# Substitutions in a minibinder against archaeal SRP19

The starting design is a helical minibinder of 89 residues. It rests its first two helices and the loop between them against the target, the archaeal signal recognition particle 19 kDa protein (SRP19).

Target sequence: MVSKKDKKIVLWLDYFDINNPRPVRRISKKLAVHSPKMEKLEEAAKSLGLNPIPEEGRYPHYWYKKTGRVLVDKKIKKTALIRQIAEKMRSD

Starting design: SKELEREFEINFEFIEDFVNGVLESDDEDYNSDKNKMILLKMIKDELFYVFKNASRKIVKRYIRRYRNLAKKLGGKFLKEFDDFVKSLQ

Structure prediction before any mutation:
Amino acid sequence: MVSKKDKKIVLWLDYFDINNPRPVRRISKKLAVHSPKMEKLEEAAKSLGLNPIPEEGRYPHYWYKKTGRVLVDKKIKKTALIRQIAEKMRSD
Amino acid sequence: SKELEREFEINFEFIEDFVNGVLESDDEDYNSDKNKMILLKMIKDELFYVFKNASRKIVKRYIRRYRNLAKKLGGKFLKEFDDFVKSLQ
């Protein structure tokens, strides 16, 4: 039952940025935020009880930017987690 | 260099995540051919970067890995990927 894959999933900060193209921005523009910060992503995950582990991302050399990612508990389907985190980040 | 190889791997993980997200979705706007073409462009751009900056062995590794992603996107995207790889050689 307990695989490493089933315990944690990766959430990229880029999912939540209103300025990213849709396949990178995993959510609708209505839920996206301007210039999301790793601190806010981690705080949202923590407030939802997901026990986030932040990891420093490396800057890609191309036209898009990555500013980081967090590893979180997979408590529900990833699409639903992304939505819940986006809603939490927007309420701040 | 080790820094470049780490960058290649992080960029692959990043792109792989977005490809999987599109493939797992039933949202027709999200999993559209338009968005898959954007992902294919990201694949081609990153592979070109690897091609310019890495040993032949590393380039072959990422050709195989990115080809698997292009294949998952669909037959027409795989064909465009294969044509792109031919243009590098």

On binder helix 1, F14 lies against target W12 and D14, and F18 against target Y15, P23, V24 and R26. Binder E13 forms a salt bridge with target R69, as D17 does with target R26 and K78. The binder's loop and helix 2 cover the target loop from R22 to V24, and helix 2 continues to target H61.

The structures and binding effects described here, however believable, are computed and have not been measured. Each design is compared with the running best, initially the starting design. Positions belong to the binder unless marked as the target's.

## Design 1: N to D at position 11, E to D at position 46

Problem: What follows from placing an aspartate on each of the first two helices?

Solution: Predicted binding is about the same, and neither substitution is kept. N11 lies against target P60, whereas D11 hydrogen-bonds to target H61, including its backbone. D46 preserves the bond E46 makes to that histidine, while F18 loses contact with target R26. Extra hydrogen bonding brings no evident net gain.

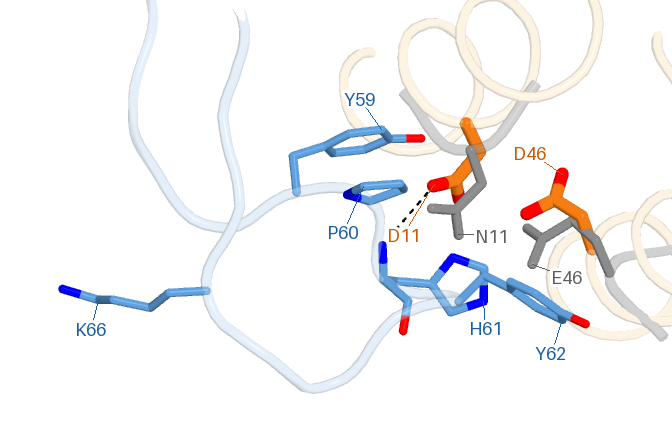
N to D at position 11 and E to D at position 46 near target P60 and H61, with old side chains gray, new ones orange and target residues blue. Only one of the repeated predictions is pictured each time, with dashes for its possible hydrogen bonds; only those that persist from model to model count as bonds in the text.

## Design 2: I to S at position 10, Y to F at position 30

Problem: Does it matter if helix 1 gains a hydroxyl and the loop loses one?

Solution: Predicted affinity hardly moves, so the starting design stays. S10 touches target R58 as I10 does. F30 cannot make the tyrosine's hydrogen bond to target R26, but its ring lies against target R22, P23 and R26. The broader packing may offset the missing bond.

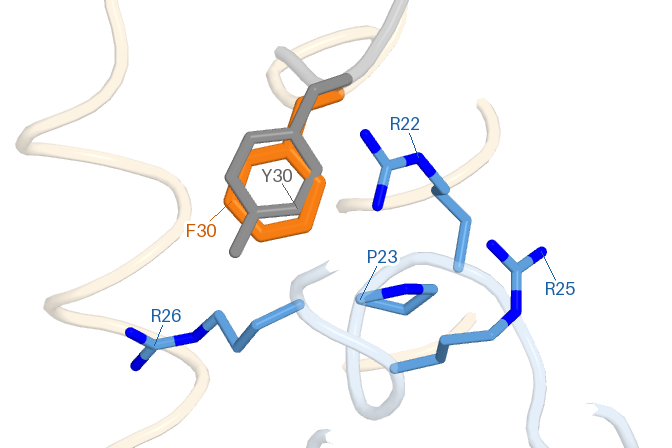
Y to F at position 30, with target R22, P23 and R26.

## Design 3: G to A at position 21, I to R at position 38

Problem: What do a methyl group on helix 1 and a long, positive side chain on helix 2 do?

Solution: This design is expected to be a much stronger binder and becomes the running best. R38 keeps the isoleucine's contact with target P23 and adds a hydrogen bond to the backbone of target R22. A21, like the glycine, only grazes target R26, though alanine generally steadies a helix.

Nearby, V22 now meets target P23, and Y30 moves its hydrogen bond from target R26 to the backbone of target P23. D17 loses its salt bridge to target R26 and its packing against target Y15. A closer grip on the target loop may explain the gain, but the credit belongs to the pair.

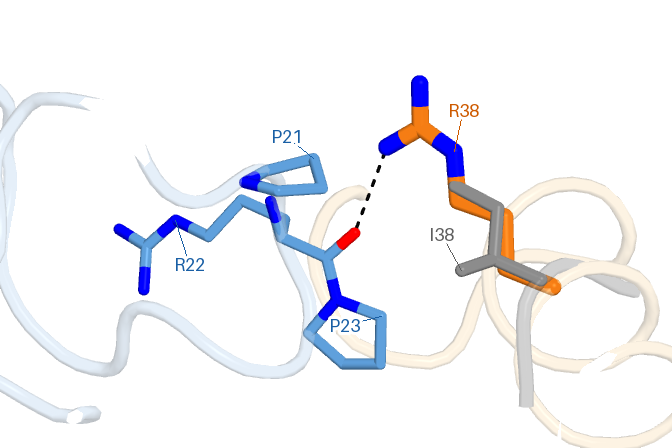
I to R at position 38, with target P21, R22 and P23.

## Design 4: N to Q at position 35

Problem: Is there room on helix 2 for a slightly longer amide?

Solution: Predicted binding is weaker, and N35 stays. Both amides lie against target R22 and P23. D17 regains its salt bridge to target R26, but V22 leaves target P23 and N11 leaves target P60. The extra length may nudge the binder out of its fit.

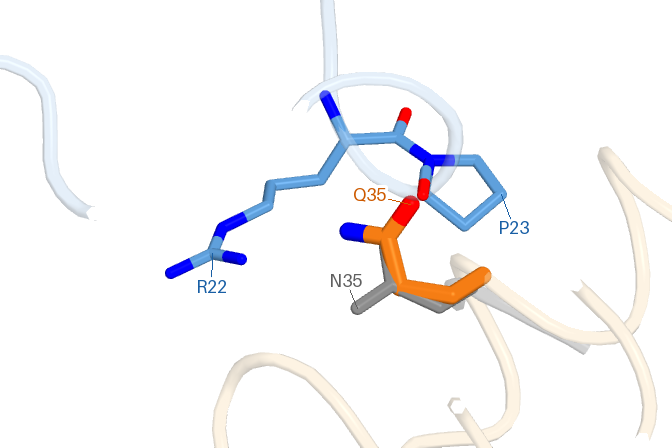
N to Q at position 35, beside target R22 and P23.

## Design 5: F to L at position 18

Problem: What happens when a ring on helix 1 gives way to a smaller hydrophobic group?

Solution: Predicted affinity rises, making this the running best. L18 retains the phenylalanine's contacts with target V24 and R26 but gives up target Y15 and P23, and N11 slips off target P60. These losses do not explain the gain; perhaps leucine simply fits with less strain.

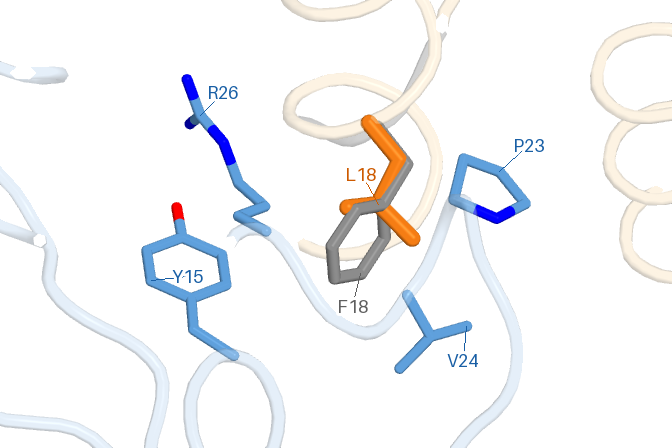
F to L at position 18, among target Y15, P23, V24 and R26.

## Design 6: F to H at position 14, L to A at positions 18 and 39, E to D at position 46

Problem: How does the binder fare with a more polar ring and three shorter side chains?

Solution: The predicted effect is strongly negative, and the set is dropped. H14 keeps the phenylalanine's packing and adds a hydrogen bond to target D14. However, A18 loses target V24 and R26, A39 loses target P23, and R38 shifts from target P23 to P21. Position 46 stays marginal. Lost hydrophobic cover is a likely cause, though no substitution is isolated.

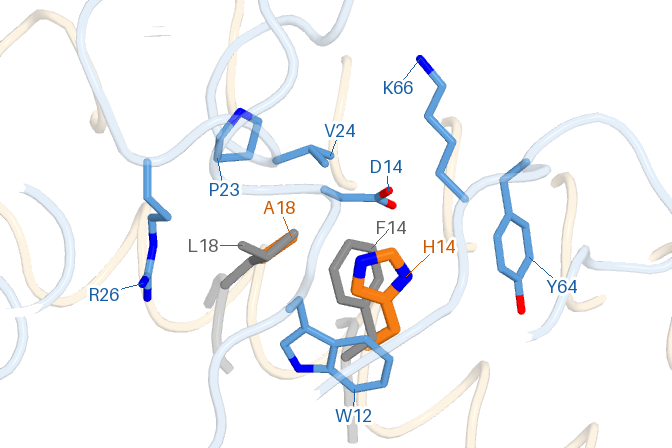
F to H at position 14 and L to A at position 18, with target W12, D14, P23 and V24.

## Design 7: Y to F at position 30

Problem: What does removing the loop's hydroxyl do on its own, in the current binder?

Solution: The substitution is predicted to weaken binding, so Y30 remains. The ring still covers target R22 and P23, but the hydrogen bond to the backbone of target P23 disappears. New contacts elsewhere, with target H61, Y62 and Y64, evidently do not compensate. In design 2 the hydroxyl had a different partner and position 10 also changed, so its value probably depends on context.

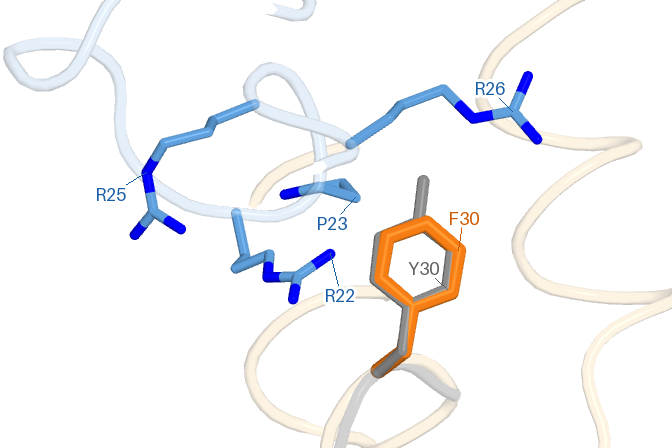
Y to F at position 30, next to target R22 and P23.

## Design 8: F to K at position 14, A to Y at position 21

Problem: What if helix 1 trades one ring for a positive charge and gains a ring farther along?

Solution: Predicted affinity falls sharply, and both substitutions are discarded. K14 still touches target W12 and D14, adding a salt bridge to target D14 and a hydrogen bond to target T67. Y21 reaches target R26, which alanine scarcely meets. Burying a charge in place of a ring may cost more than these bonds repay, or the tyrosine may crowd its site.

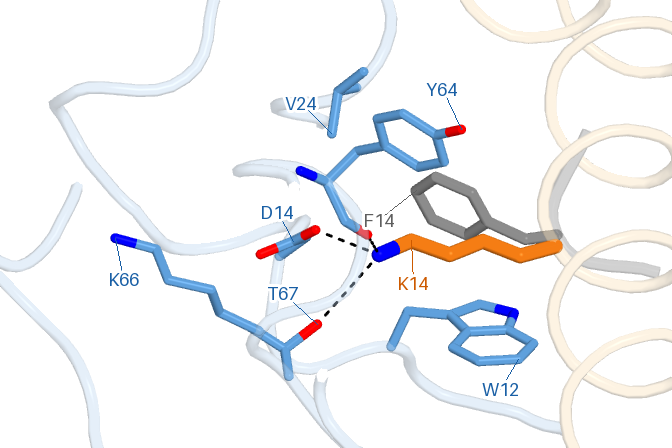
F to K at position 14, with target W12, D14 and T67.

## Design 9: I to A at position 10, R to I at position 38

Problem: What comes of trimming position 10 while restoring the original residue at 38?

Solution: A much weaker binder is expected, and the running best holds. A10 keeps the isoleucine's contact with target W12 and adds target Y59. I38 touches target P21 and P23 but cannot bond to the backbone of target R22. V22 and the Y30 hydroxyl also let go of target P23. This undoes the loop contacts gained in design 3, suggesting that R38 supports its neighbours.

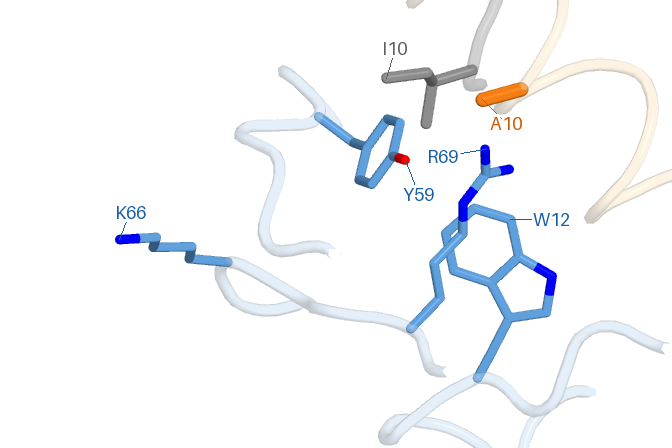
I to A at position 10, near target W12 and Y59.

## Design 10: R to M at position 38

Problem: Can a long, uncharged side chain stand in for arginine on helix 2?

Solution: Predicted binding is weaker, so R38 is retained. M38 spreads over target P21, P23 and W63 but lacks the hydrogen bond to the backbone of target R22. Since isoleucine lacks it too, this position appears to need a hydrogen-bond donor as well as reach.

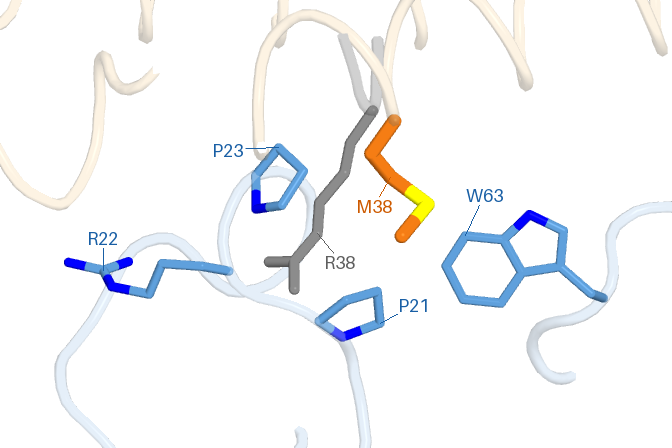
R to M at position 38, with target P21, R22, P23 and W63.

## Design 11: E to P at position 7, F to M at position 14, L to F at position 18, D to E at position 45

Problem: How do three substitutions on helix 1 combine with a longer acid on helix 2?

Solution: Together they are predicted to weaken binding greatly, and none is kept. P7 and E45 gain contacts with target R58 and Y62, respectively. M14 keeps target W12 but trades target D14 for P60 and Y64, while F18 keeps target V24 and trades target R26 for Y15. Proline may disrupt helix 1, and F18 reverses design 5, but their shares are unknown.

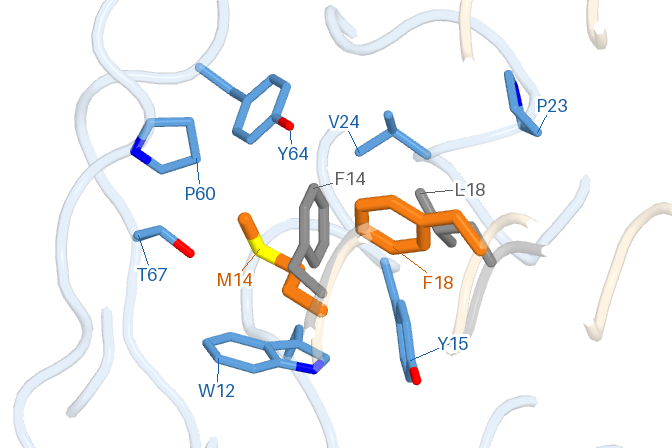
F to M at position 14 and L to F at position 18, with target W12, Y15, V24, P60 and Y64.

## Design 12: N to D at position 11

Problem: What does this aspartate on helix 1 do without a partner substitution?

Solution: The predicted effect is negative, and N11 stays. The asparagine only brushes target H61. D11 lies against target Y62, without the hydrogen bonds seen in design 1, where the outcome was neutral. A charge left without such partners may be costly to shield from water.

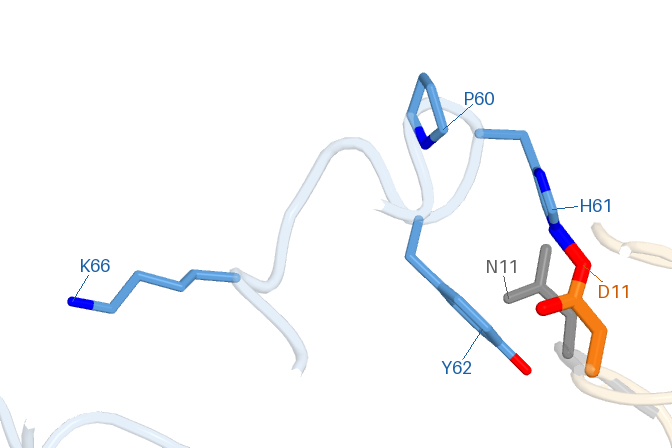
N to D at position 11, near target H61 and Y62.

## Design 13: R to I at position 6

Problem: Does removing a positive charge early in helix 1 make a difference?

Solution: Predicted affinity is essentially unchanged, and the substitution is not adopted. R6 sits near the similarly charged target R69, while I6 makes no lasting contact. Any repulsion between the arginines seems to matter little.

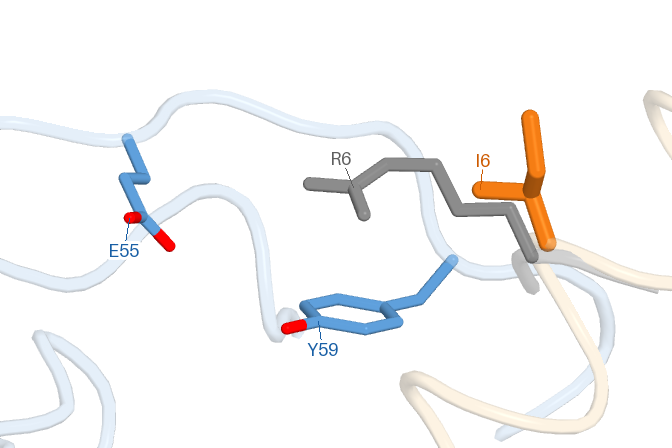
R to I at position 6, with target E55 and Y59.

## Design 14: R to K at position 6, I to A at position 10, N to H at position 11, V to T at position 59

Problem: What results from reshaping the start of helix 1 and adding a hydroxyl to helix 3?

Solution: This design is expected to be a weaker binder and is set aside. K6 leaves target R69 and grazes target Y59. A10 trades target W12 for Y59, and H11 settles against target Y59 and Y62. Binder position 59 stays off the interface. Losing the isoleucine against target W12 may hurt, though A10 is never tested alone.

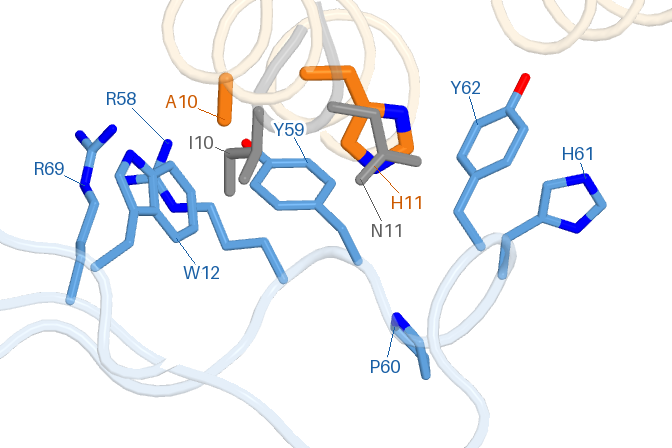
I to A at position 10 and N to H at position 11, with target W12, Y59 and Y62.

## Design 15: R to K at position 6, N to T at position 11, F to M at position 12, E to T at position 46

Problem: How do two threonines fare alongside a lysine and a methionine?

Solution: The combination is predicted to strengthen binding and becomes the running best. Where N11 only brushes target H61, T11 nestles against target Y59 and P60, and F14 now reaches target V24. K6 leaves target R69, T46 gives up a faint contact with target H61, and position 12 remains off the interface. Threonine's methyl group may suit the target's rings, but no design isolates it.

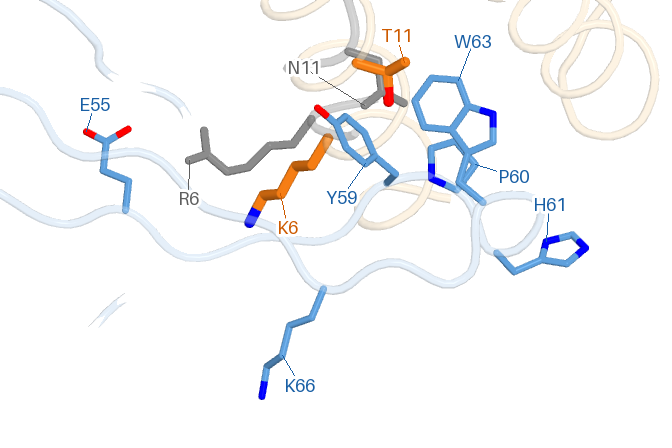
N to T at position 11 and R to K at position 6, with target Y59, P60 and H61.

## Design 16: L to Y at position 18, Y to I at position 30, K to E at position 41, D to Y at position 45

Problem: What if the loop loses its tyrosine, two helices each gain one, and a charge is reversed?

Solution: Predicted binding is far weaker, and the set is dropped. Y18 adds target P23 to the leucine's contact with target V24. Y45 newly reaches target P60 and H61, bonding to the proline's backbone, while position 41 remains out of contact.

However, I30 loses target R22 and the backbone bond to target P23. N35 also leaves target R22, and R38 loses both its backbone bond and target P23. Unravelling this network probably outweighs the gains.

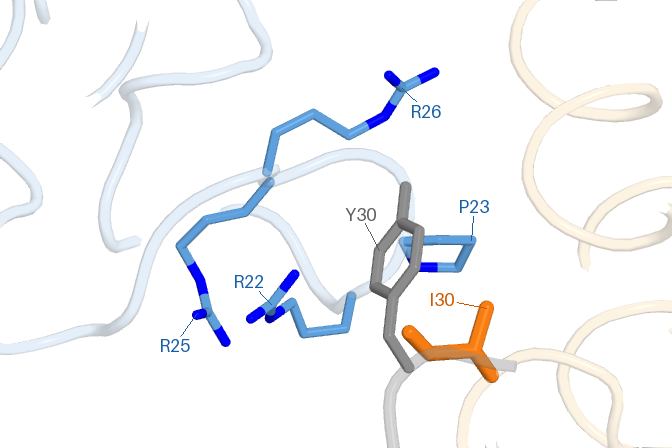
Y to I at position 30, beside target R22 and P23.

## Design 17: E to D at position 7, E to L at position 13, F to M at position 14, N to Y at position 35

Problem: What follows from a shorter acid, two aliphatic residues on helix 1 and a ring on helix 2?

Solution: Predicted affinity falls, leaving the running best in place. L13 exchanges the glutamate's salt bridge with target R69 for packing against target W12. M14 keeps target W12, D14 and Y59 but misses target V24. D7 firms up a faint contact with target R58, and Y35 has the same partners as N35. The lost bridge and ring are plausible causes, though neither is tested separately.

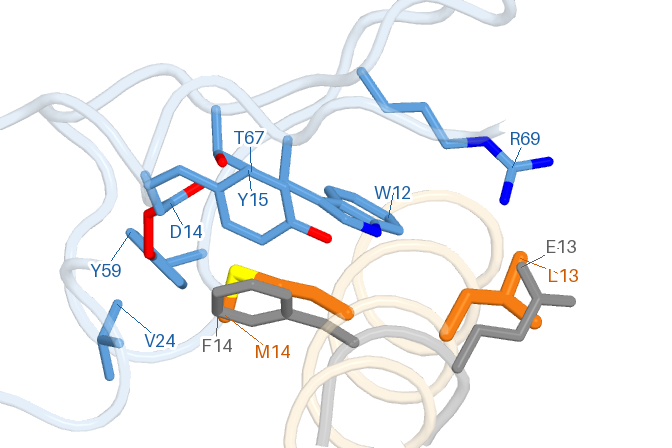
F to M at position 14 and E to L at position 13, with target W12, V24 and R69.

## What the predictions favor

The overall best is design 15, which carries forward the substitutions from designs 3 and 5. It is expected to be a much stronger binder than the starting design, and its interface is modelled with confidence.

Final design: SKELEKEFEITMEFIEDLVNAVLESDDEDYNSDKNKMRLLKMIKDTLFYVFKNASRKIVKRYIRRYRNLAKKLGGKFLKEFDDFVKSLQ

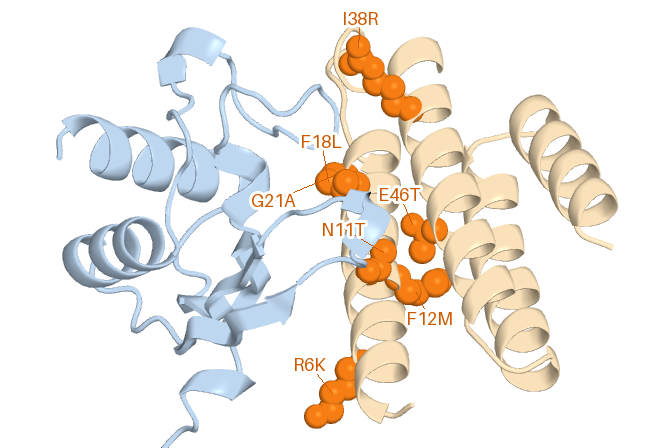
The whole final complex, with the target pale blue, the binder pale orange and side chains that differ from the start as orange spheres.

At the target loop around R22 and P23, the predictions favor side chains that both pack and hydrogen-bond to the backbone: R38 and Y30. A short amide at 35 and hydrophobic V22, L39 and M42 complete the cover.

On helix 1, they favor hydrophobic I10 against target W12, aromatic F14 across target W12, D14, V24 and Y59, and leucine over phenylalanine at 18. Small A21 and compact T11 belong to favorable combinations, although neither is tested alone. Acidic E13 and D17 pair with target R69 and K78, while Y49 on helix 2 covers target P60 and H61.

The predictions argue against removing the hydrogen-bond donors at 30 and 38, lengthening 35, or placing aspartate alone at 11. Every design that replaces F14 also has weaker predicted binding, though always with other substitutions present. Added contacts are an unreliable guide here, especially when they come at the expense of the grip on the target loop.